# A nanobody against a bacterial thioredoxin domain-containing protein

The starting design was a nanobody resting against a helix and the neighbouring loops and strands of its target, a bacterial thioredoxin domain-containing protein. All structures and outcomes here were predicted by a model, and none was measured.

Target: MNRPFAAVEPLRSQIDALPGPALIEFGAPWCGYCLAAQPLLEAALAAYPNLPHVKIEDGPGRRLGRSFQVKLWPTLIFIAQGQELARLVRPTTVDEIVQALRRFPGQV

Starting nanobody: QVQLVESGGALVQPGGSLRLSCAASGFTLSKGPVRWYRQAPGKEREWVAGMFALLEIISYEDSVKGRFTISRDDARNTVYLQMNSLKPEDTAVYYCNVFLERDYWGQGTQVTVSS

Co-folded model of the target and the binder:
Amino acid sequence: MNRPFAAVEPLRSQIDALPGPALIEFGAPWCGYCLAAQPLLEAALAAYPNLPHVKIEDGPGRRLGRSFQVKLWPTLIFIAQGQELARLVRPTTVDEIVQALRRFPGQV
Amino acid sequence: QVQLVESGGALVQPGGSLRLSCAASGFTLSKGPVRWYRQAPGKEREWVAGMFALLEIISYEDSVKGRFTISRDDARNTVYLQMNSLKPEDTAVYYCNVFLERDYWGQGTQVTVSS
Repeated sequence: MNRPFAAVEPLRSQIDALPGPALIEFGAPWCGYCLAAQPLLEAALAAYPNLPHVKIEDGPGRRLGRSFQVKLWPTLIFIAQGQELARLVRPTTVDEIVQALRRFPGQV
Repeated sequence: QVQLVESGGALVQPGGSLRLSCAASGFTLSKGPVRWYRQAPGKEREWVAGMFALLEIISYEDSVKGRFTISRDDARNTVYLQMNSLKPEDTAVYYCNVFLERDYWGQGTQVTVSS
């Protein structure tokens, strides 16, 4: 199921201050590649039910997407304790996302 | 100005429970990530749990998952750490932290778990 975008865009420093792991998805509600990625994300995240998944709308003048140098949608940022562990741009397979998820501490 | 005051630390027996409070003044807790850290004697400060209410994020360090619960009371501008099934290795000074434009720390509250 497609999650709603965050109502308020956080600062980059607030994202970096999250001590636990998180998946940050940049995109737009009308983006075809973003819609195509949703079933892939759902399948890959089934093994990570407690991993926060935050959707951030991106576009001209959006500070958070710019701070991560997002250029194409969707861009998935795998972050823990302020460190970007991996990123994916326009993933086309579940396996790509599964491999990125394995970068988090405590992976199977 | 911005202040965090931890309370609720005590001496408890193994297997016991304790609820820590972090009362905030000078800002609204929902404005940033809120975190609990602890520091045992002779050890480095370690992260325990955190929440960012605006994004509905709650996270725990592996050794406390299932035993500790972070929560908030917006009316009291307070964050809690409910600690259950306490072990001697949970003995530490517990600190509340919030990130706004920078890190703000409380003075800490001592939790001691011993028989």

Numbering runs sequentially along each chain, without an antibody scheme. In CDR1, Lys31 and Pro33 met target Gln14, while Arg35 hydrogen-bonded to the backbone of target Ala17. CDR2 laid Phe52, Leu54, Leu55 and Ile57 over a largely nonpolar patch including target Val8, Pro10, Leu18, Pro52 and Val54. Framework Trp47 covered target Pro19 and Gly20, and CDR3's Phe99 lay against the helix. Each mutant was compared with the incumbent, the best design up to that point.

## Along the target's helix and following loop

Introducing S59R lowered predicted affinity. The binder's Ser59 had only grazed target Gly20, Pro21 and Pro52, and with arginine no reliable pose emerged. A long, charged side chain may have fitted poorly beside this uncharged surface.

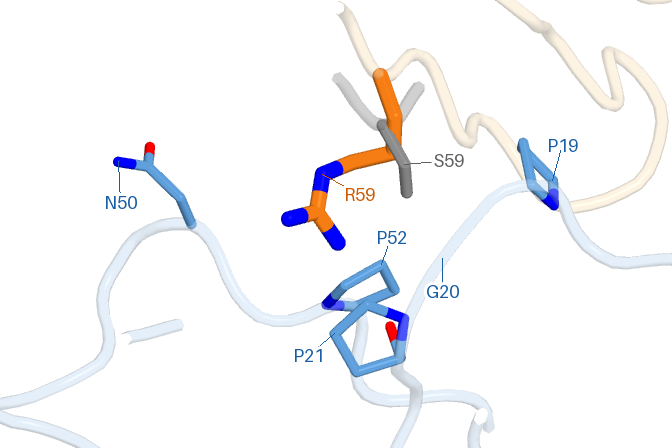
S59R near target Gly20, Pro21 and Pro52, with the old side chain gray, the new one orange and target residues blue. Dashes in these pictures mark polar contacts in a single prediction; the discussion ignores those that don't recur across predictions.

P33S greatly weakened predicted binding. Proline in CDR1 had rested on target Gln14, whereas the serine mutant could not be placed with confidence. Serine is small and polar, so the loss of nonpolar surface against the helix was a plausible cause.

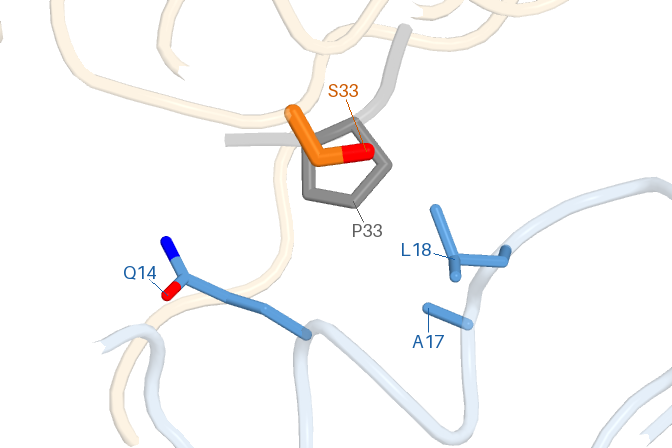
P33S beside target Gln14, Ala17 and Leu18.

## CDR2 and the nonpolar patch

F52Y/L54F/S59N appeared, in the model, to impair binding severely. The binder's Phe52 had lain against target Pro10, Gln14 and Leu18, its Leu54 against target Val8, and its Ser59 at the rim. The mutant's placement was uncertain. An added hydroxyl or extra bulk might have crowded the patch, but no change was isolated.

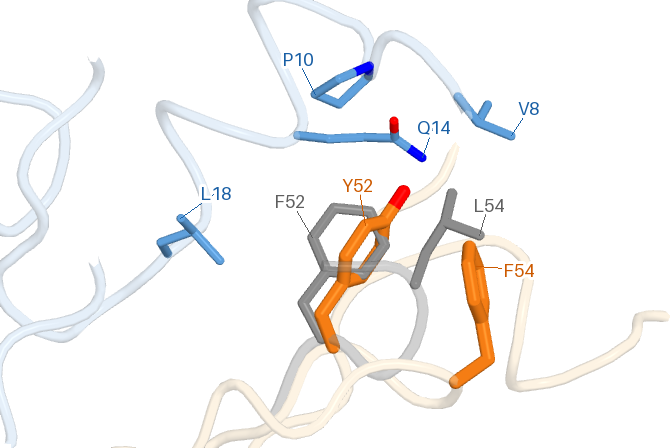
F52Y and L54F, overlaid on the earlier pose, with target Val8, Pro10, Gln14 and Leu18.

Against the target, K31D/L55F/I57Y was predicted to perform far better and became the incumbent. Asp31 kept the backbone hydrogen bond to target Gln14. Phe55 retained leucine's contacts with target Pro10 and Val54 and added Ile15. Tyr57 held on to target Leu18 and Pro52, gave up Val54, spread over Pro19, Gly20 and Ala22, and hydrogen-bonded to the Gly20 backbone. The binder's Leu54 also gained target Pro10. The rings probably covered the patch more fully, although the credit belonged to the changes as a group.

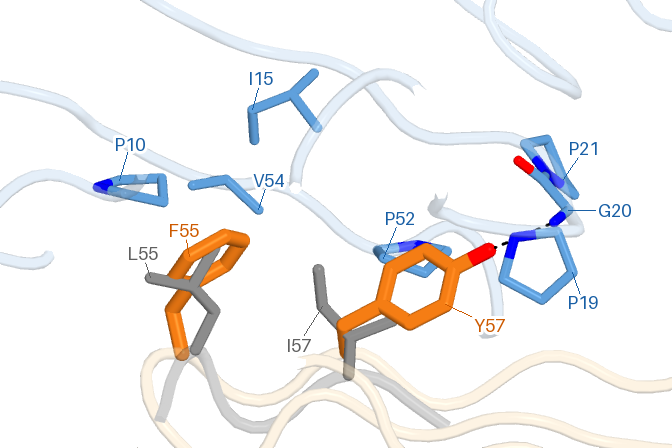
I57Y and L55F among target Pro10, Ile15, Pro19, Gly20, Pro52 and Val54.

Introducing F55R sharply lowered predicted affinity and left no dependable pose. The binder's Phe55 had sat among target Pro10, Ile15 and Val54, hydrocarbon side chains that offer little to compensate for burying a charge.

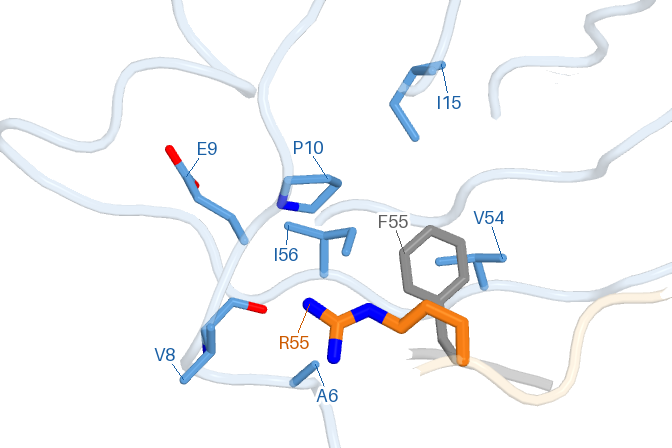
F55R, overlaid on the earlier pose, near target Pro10, Ile15 and Val54.

F52L/F55H/Y57S greatly weakened modelled binding. The binder's rings at these positions had together covered the patch from target Pro10 to Pro52, and their smaller or more polar replacements gave no convincing complex. Serine was probably also too short to reach the target's Gly20 backbone.

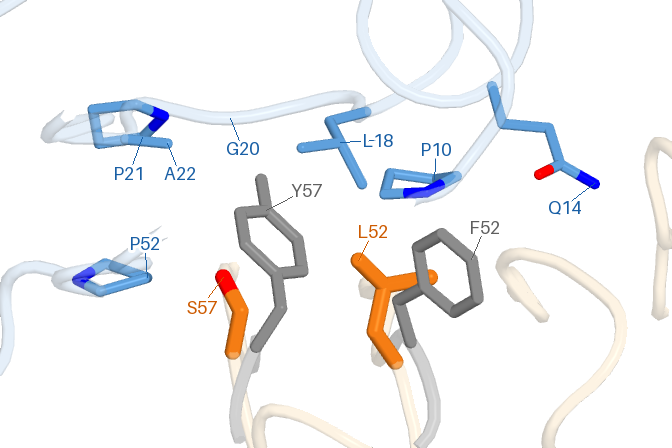
Y57S and F52L, overlaid on the earlier pose, with target Pro10, Leu18, Gly20 and Pro52.

F52L alone appeared to impair predicted binding severely, again without a trustworthy pose. This isolated one change from the previous mutant. Leucine is hydrophobic too, so the binder probably needed phenylalanine's size and flat face to span target Pro10, Gln14 and Leu18.

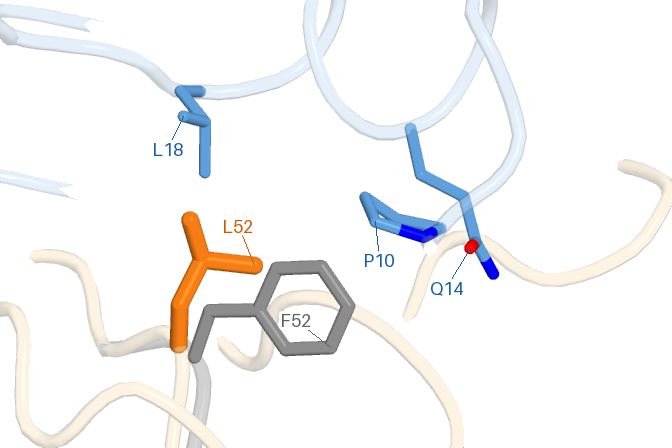
F52L, overlaid on the earlier pose, beside target Pro10, Gln14 and Leu18.

## CDR2 and CDR3

Against the target, L54V/Y57E/F99M was predicted to perform far worse than the incumbent. The binder's Leu54 had touched target Pro10, Tyr57 had covered the loop around target Gly20, and Phe99 had lain on target Ser13, Gln14 and Ala17. The mutant found no firm placement. Glutamate beside nonpolar residues was one suspect, but the other changes also removed bulk.

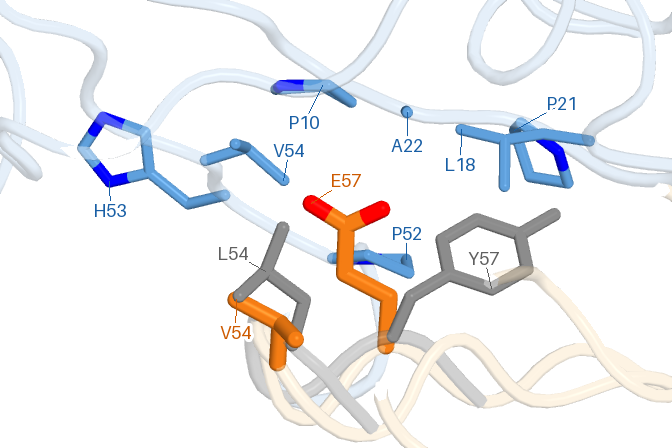
Y57E and L54V, overlaid on the earlier pose, near target Pro10, Leu18, Ala22 and Pro52.

Introducing F55I/Y57K/F99S lowered computed affinity steeply, and the pose became unreliable. The binder lost rings that had met target Pro10, the Gly20 loop and the helix. Positive charge at position 57 thus fared like negative charge, though both came with other changes.

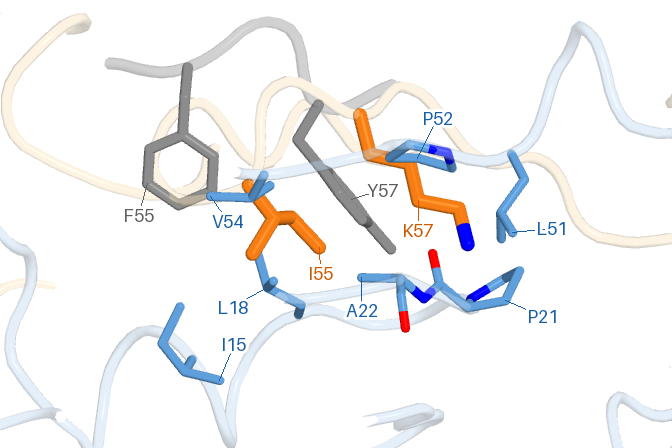
Y57K and F55I, overlaid on the earlier pose, near target Ile15, Leu18, Pro52 and Val54.

L100V had essentially no effect on predicted binding and was not kept. Leu100 in CDR3 had only brushed target Gln14, and valine made no lasting contact, suggesting a peripheral position. The binder's Phe52 also lost its contact with target Pro10, without evident cost.

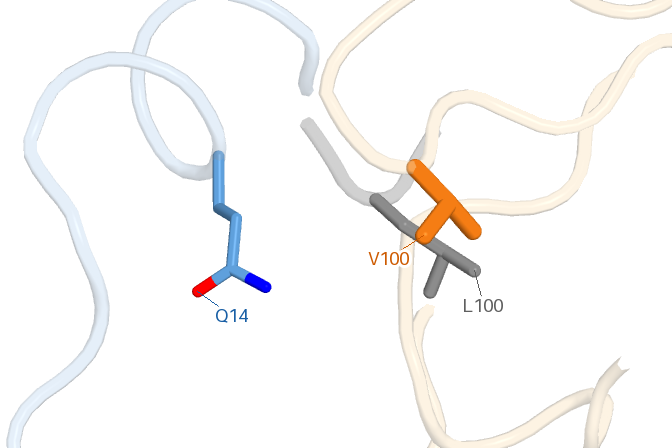
L100V near target Gln14.

## Around the target's Gly20 loop

F52L/Y57N/I58Y appeared, by prediction, to impair binding heavily, leaving the pose unresolved. The binder's Ile58 had scarcely reached target Asn50 and Pro52, whereas Phe52 and Tyr57 had covered target Leu18 and its surroundings. Since F52L alone had been very costly, this said little about the other changes.

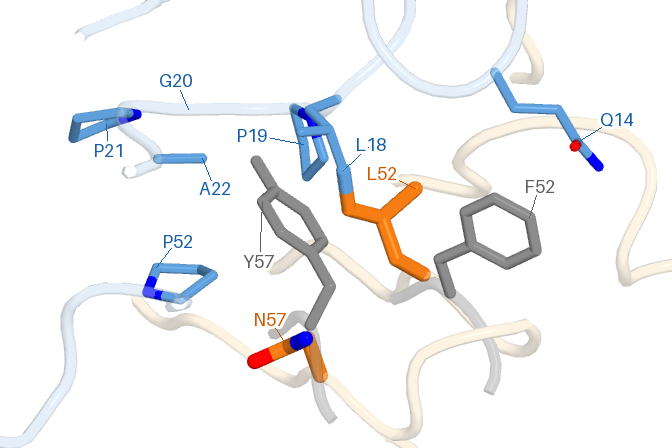
Y57N and F52L with target Gln14, Leu18, Gly20 and Pro52.

Against the target, G32S/R35Y/Y57N performed far worse than the incumbent in the model, which could not position it reliably. The binder's Gly32 had been marginal to target Gln14, but Arg35 and Tyr57 had hydrogen-bonded to the backbones of target Ala17 and Gly20 and flanked Pro19. Disturbing both anchors might have loosened the hold on this loop.

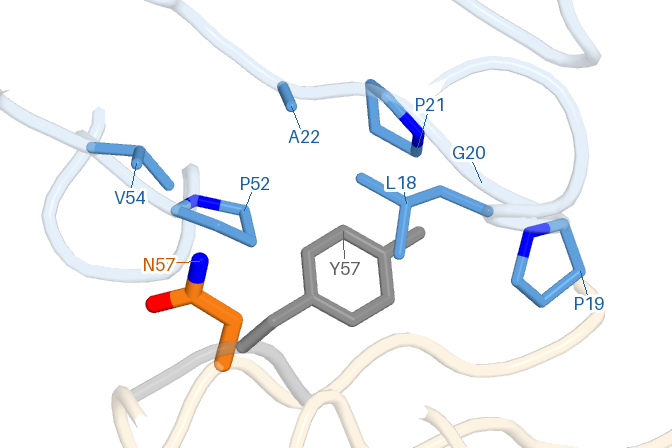
Y57N, overlaid on the earlier pose, beside target Leu18, Pro19, Gly20 and Pro52.

## The target's N-terminal stretch and helix

Introducing E56G left predicted affinity about the same, so the incumbent stayed. The binder's Glu56 had formed a salt bridge with target Arg3, which glycine hardly touched, and the binder's Leu54 slipped off target Pro10. Salt bridges near water often contribute little, which may explain the tolerance.

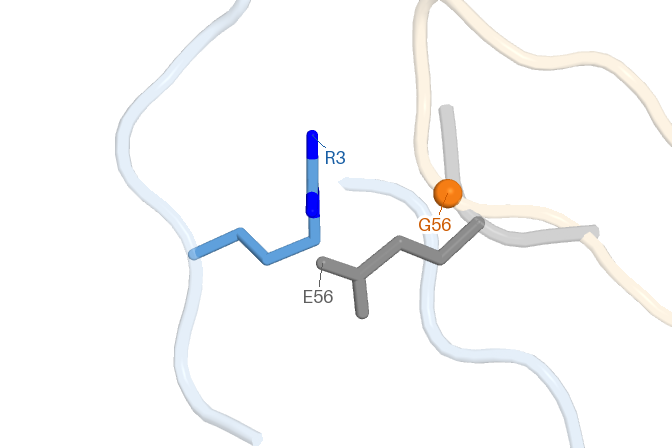
E56G beside target Arg3.

P33V improved predicted binding and was carried forward. In the incumbent, the binder's Pro33 had contacted target Gln14 and Leu18; valine kept both and added Ala17. Together with the serine result, this suggested that the helix favored a compact nonpolar side chain here, with branched valine fitting better than proline.

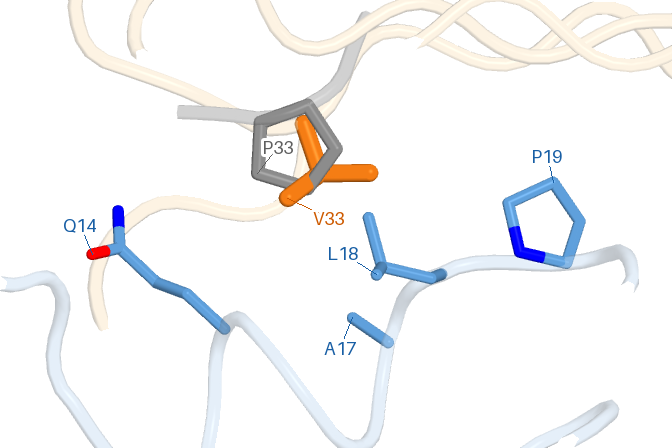
P33V against target Gln14, Ala17 and Leu18.

F55Y appeared to improve modelled binding greatly, and this mutant became the incumbent. By then, the binder's Phe55 lay against target Ala6, Pro10, Val54 and Ile56. Tyrosine kept these, added target Val8 and Glu9, and hydrogen-bonded to the Val8 backbone, although the binder's Leu54 lost target Pro10. Unlike arginine, tyrosine preserved the ring while offering a neutral polar tip, the likely source of the gain.

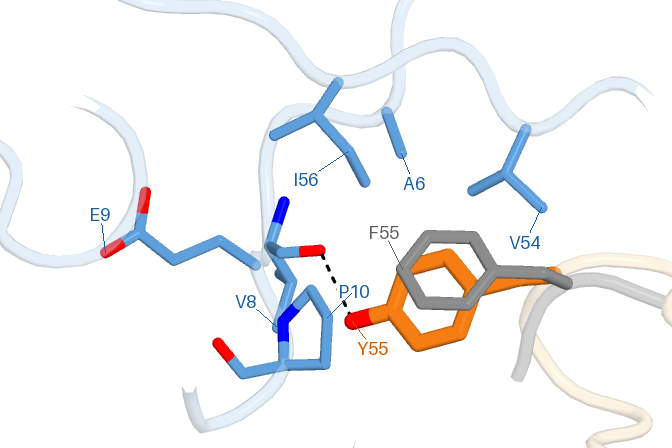
F55Y among target Ala6, Val8, Glu9, Pro10, Val54 and Ile56.

Against the target, E56W/Y57M/F99S was predicted to perform far worse than the incumbent and yielded no credible pose. The changes removed the binder's salt bridge to target Arg3, the tyrosine bonded to target Gly20 and the ring on the helix. Glycine had been tolerated at binder position 56, so the lost rings or tryptophan's bulk seemed likelier causes than the lost charge.

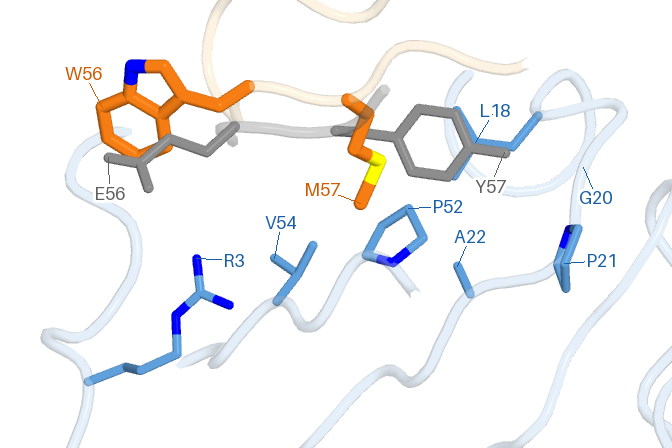
Y57M and E56W, overlaid on the earlier pose, with target Arg3, Leu18, Gly20 and Pro52.

## The interface as a whole

The best design carried K31D/P33V/L55Y/I57Y relative to the start and was predicted to bind far better, with a confidently modelled interface. Its framework Asp62 and Lys65 also hydrogen-bonded to the backbone of target Gln107.

Final nanobody: QVQLVESGGALVQPGGSLRLSCAASGFTLSDGVVRWYRQAPGKEREWVAGMFALYEYISYEDSVKGRFTISRDDARNTVYLQMNSLKPEDTAVYYCNVFLERDYWGQGTQVTVSS

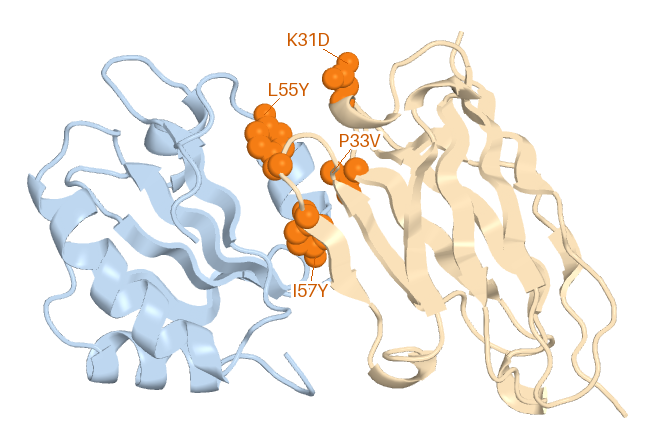
The final complex, with the target pale blue, the binder pale orange and side chains that differ from the start as orange spheres.

The predictions favored aromatic CDR2 side chains over the target's nonpolar patch: Phe52 across target Pro10, Gln14 and Leu18, with Tyr55 and Tyr57 combining packing with hydrogen bonds to the backbones of target Val8 and Gly20. Against the helix, they favored a compact hydrophobic residue, valine, at binder position 33. The binder's Asp31, Arg35, Trp47 and Phe99 completed the core, though none was tested alone, while Glu56 and Leu100 tolerated smaller replacements.

The predictions argued against arginine at binder positions 55 and 59, serine at 33 and leucine at 52. Every mutant that gave up Tyr57 or Phe99 also fared far worse, always alongside other changes, so keeping those rings was the more cautious reading.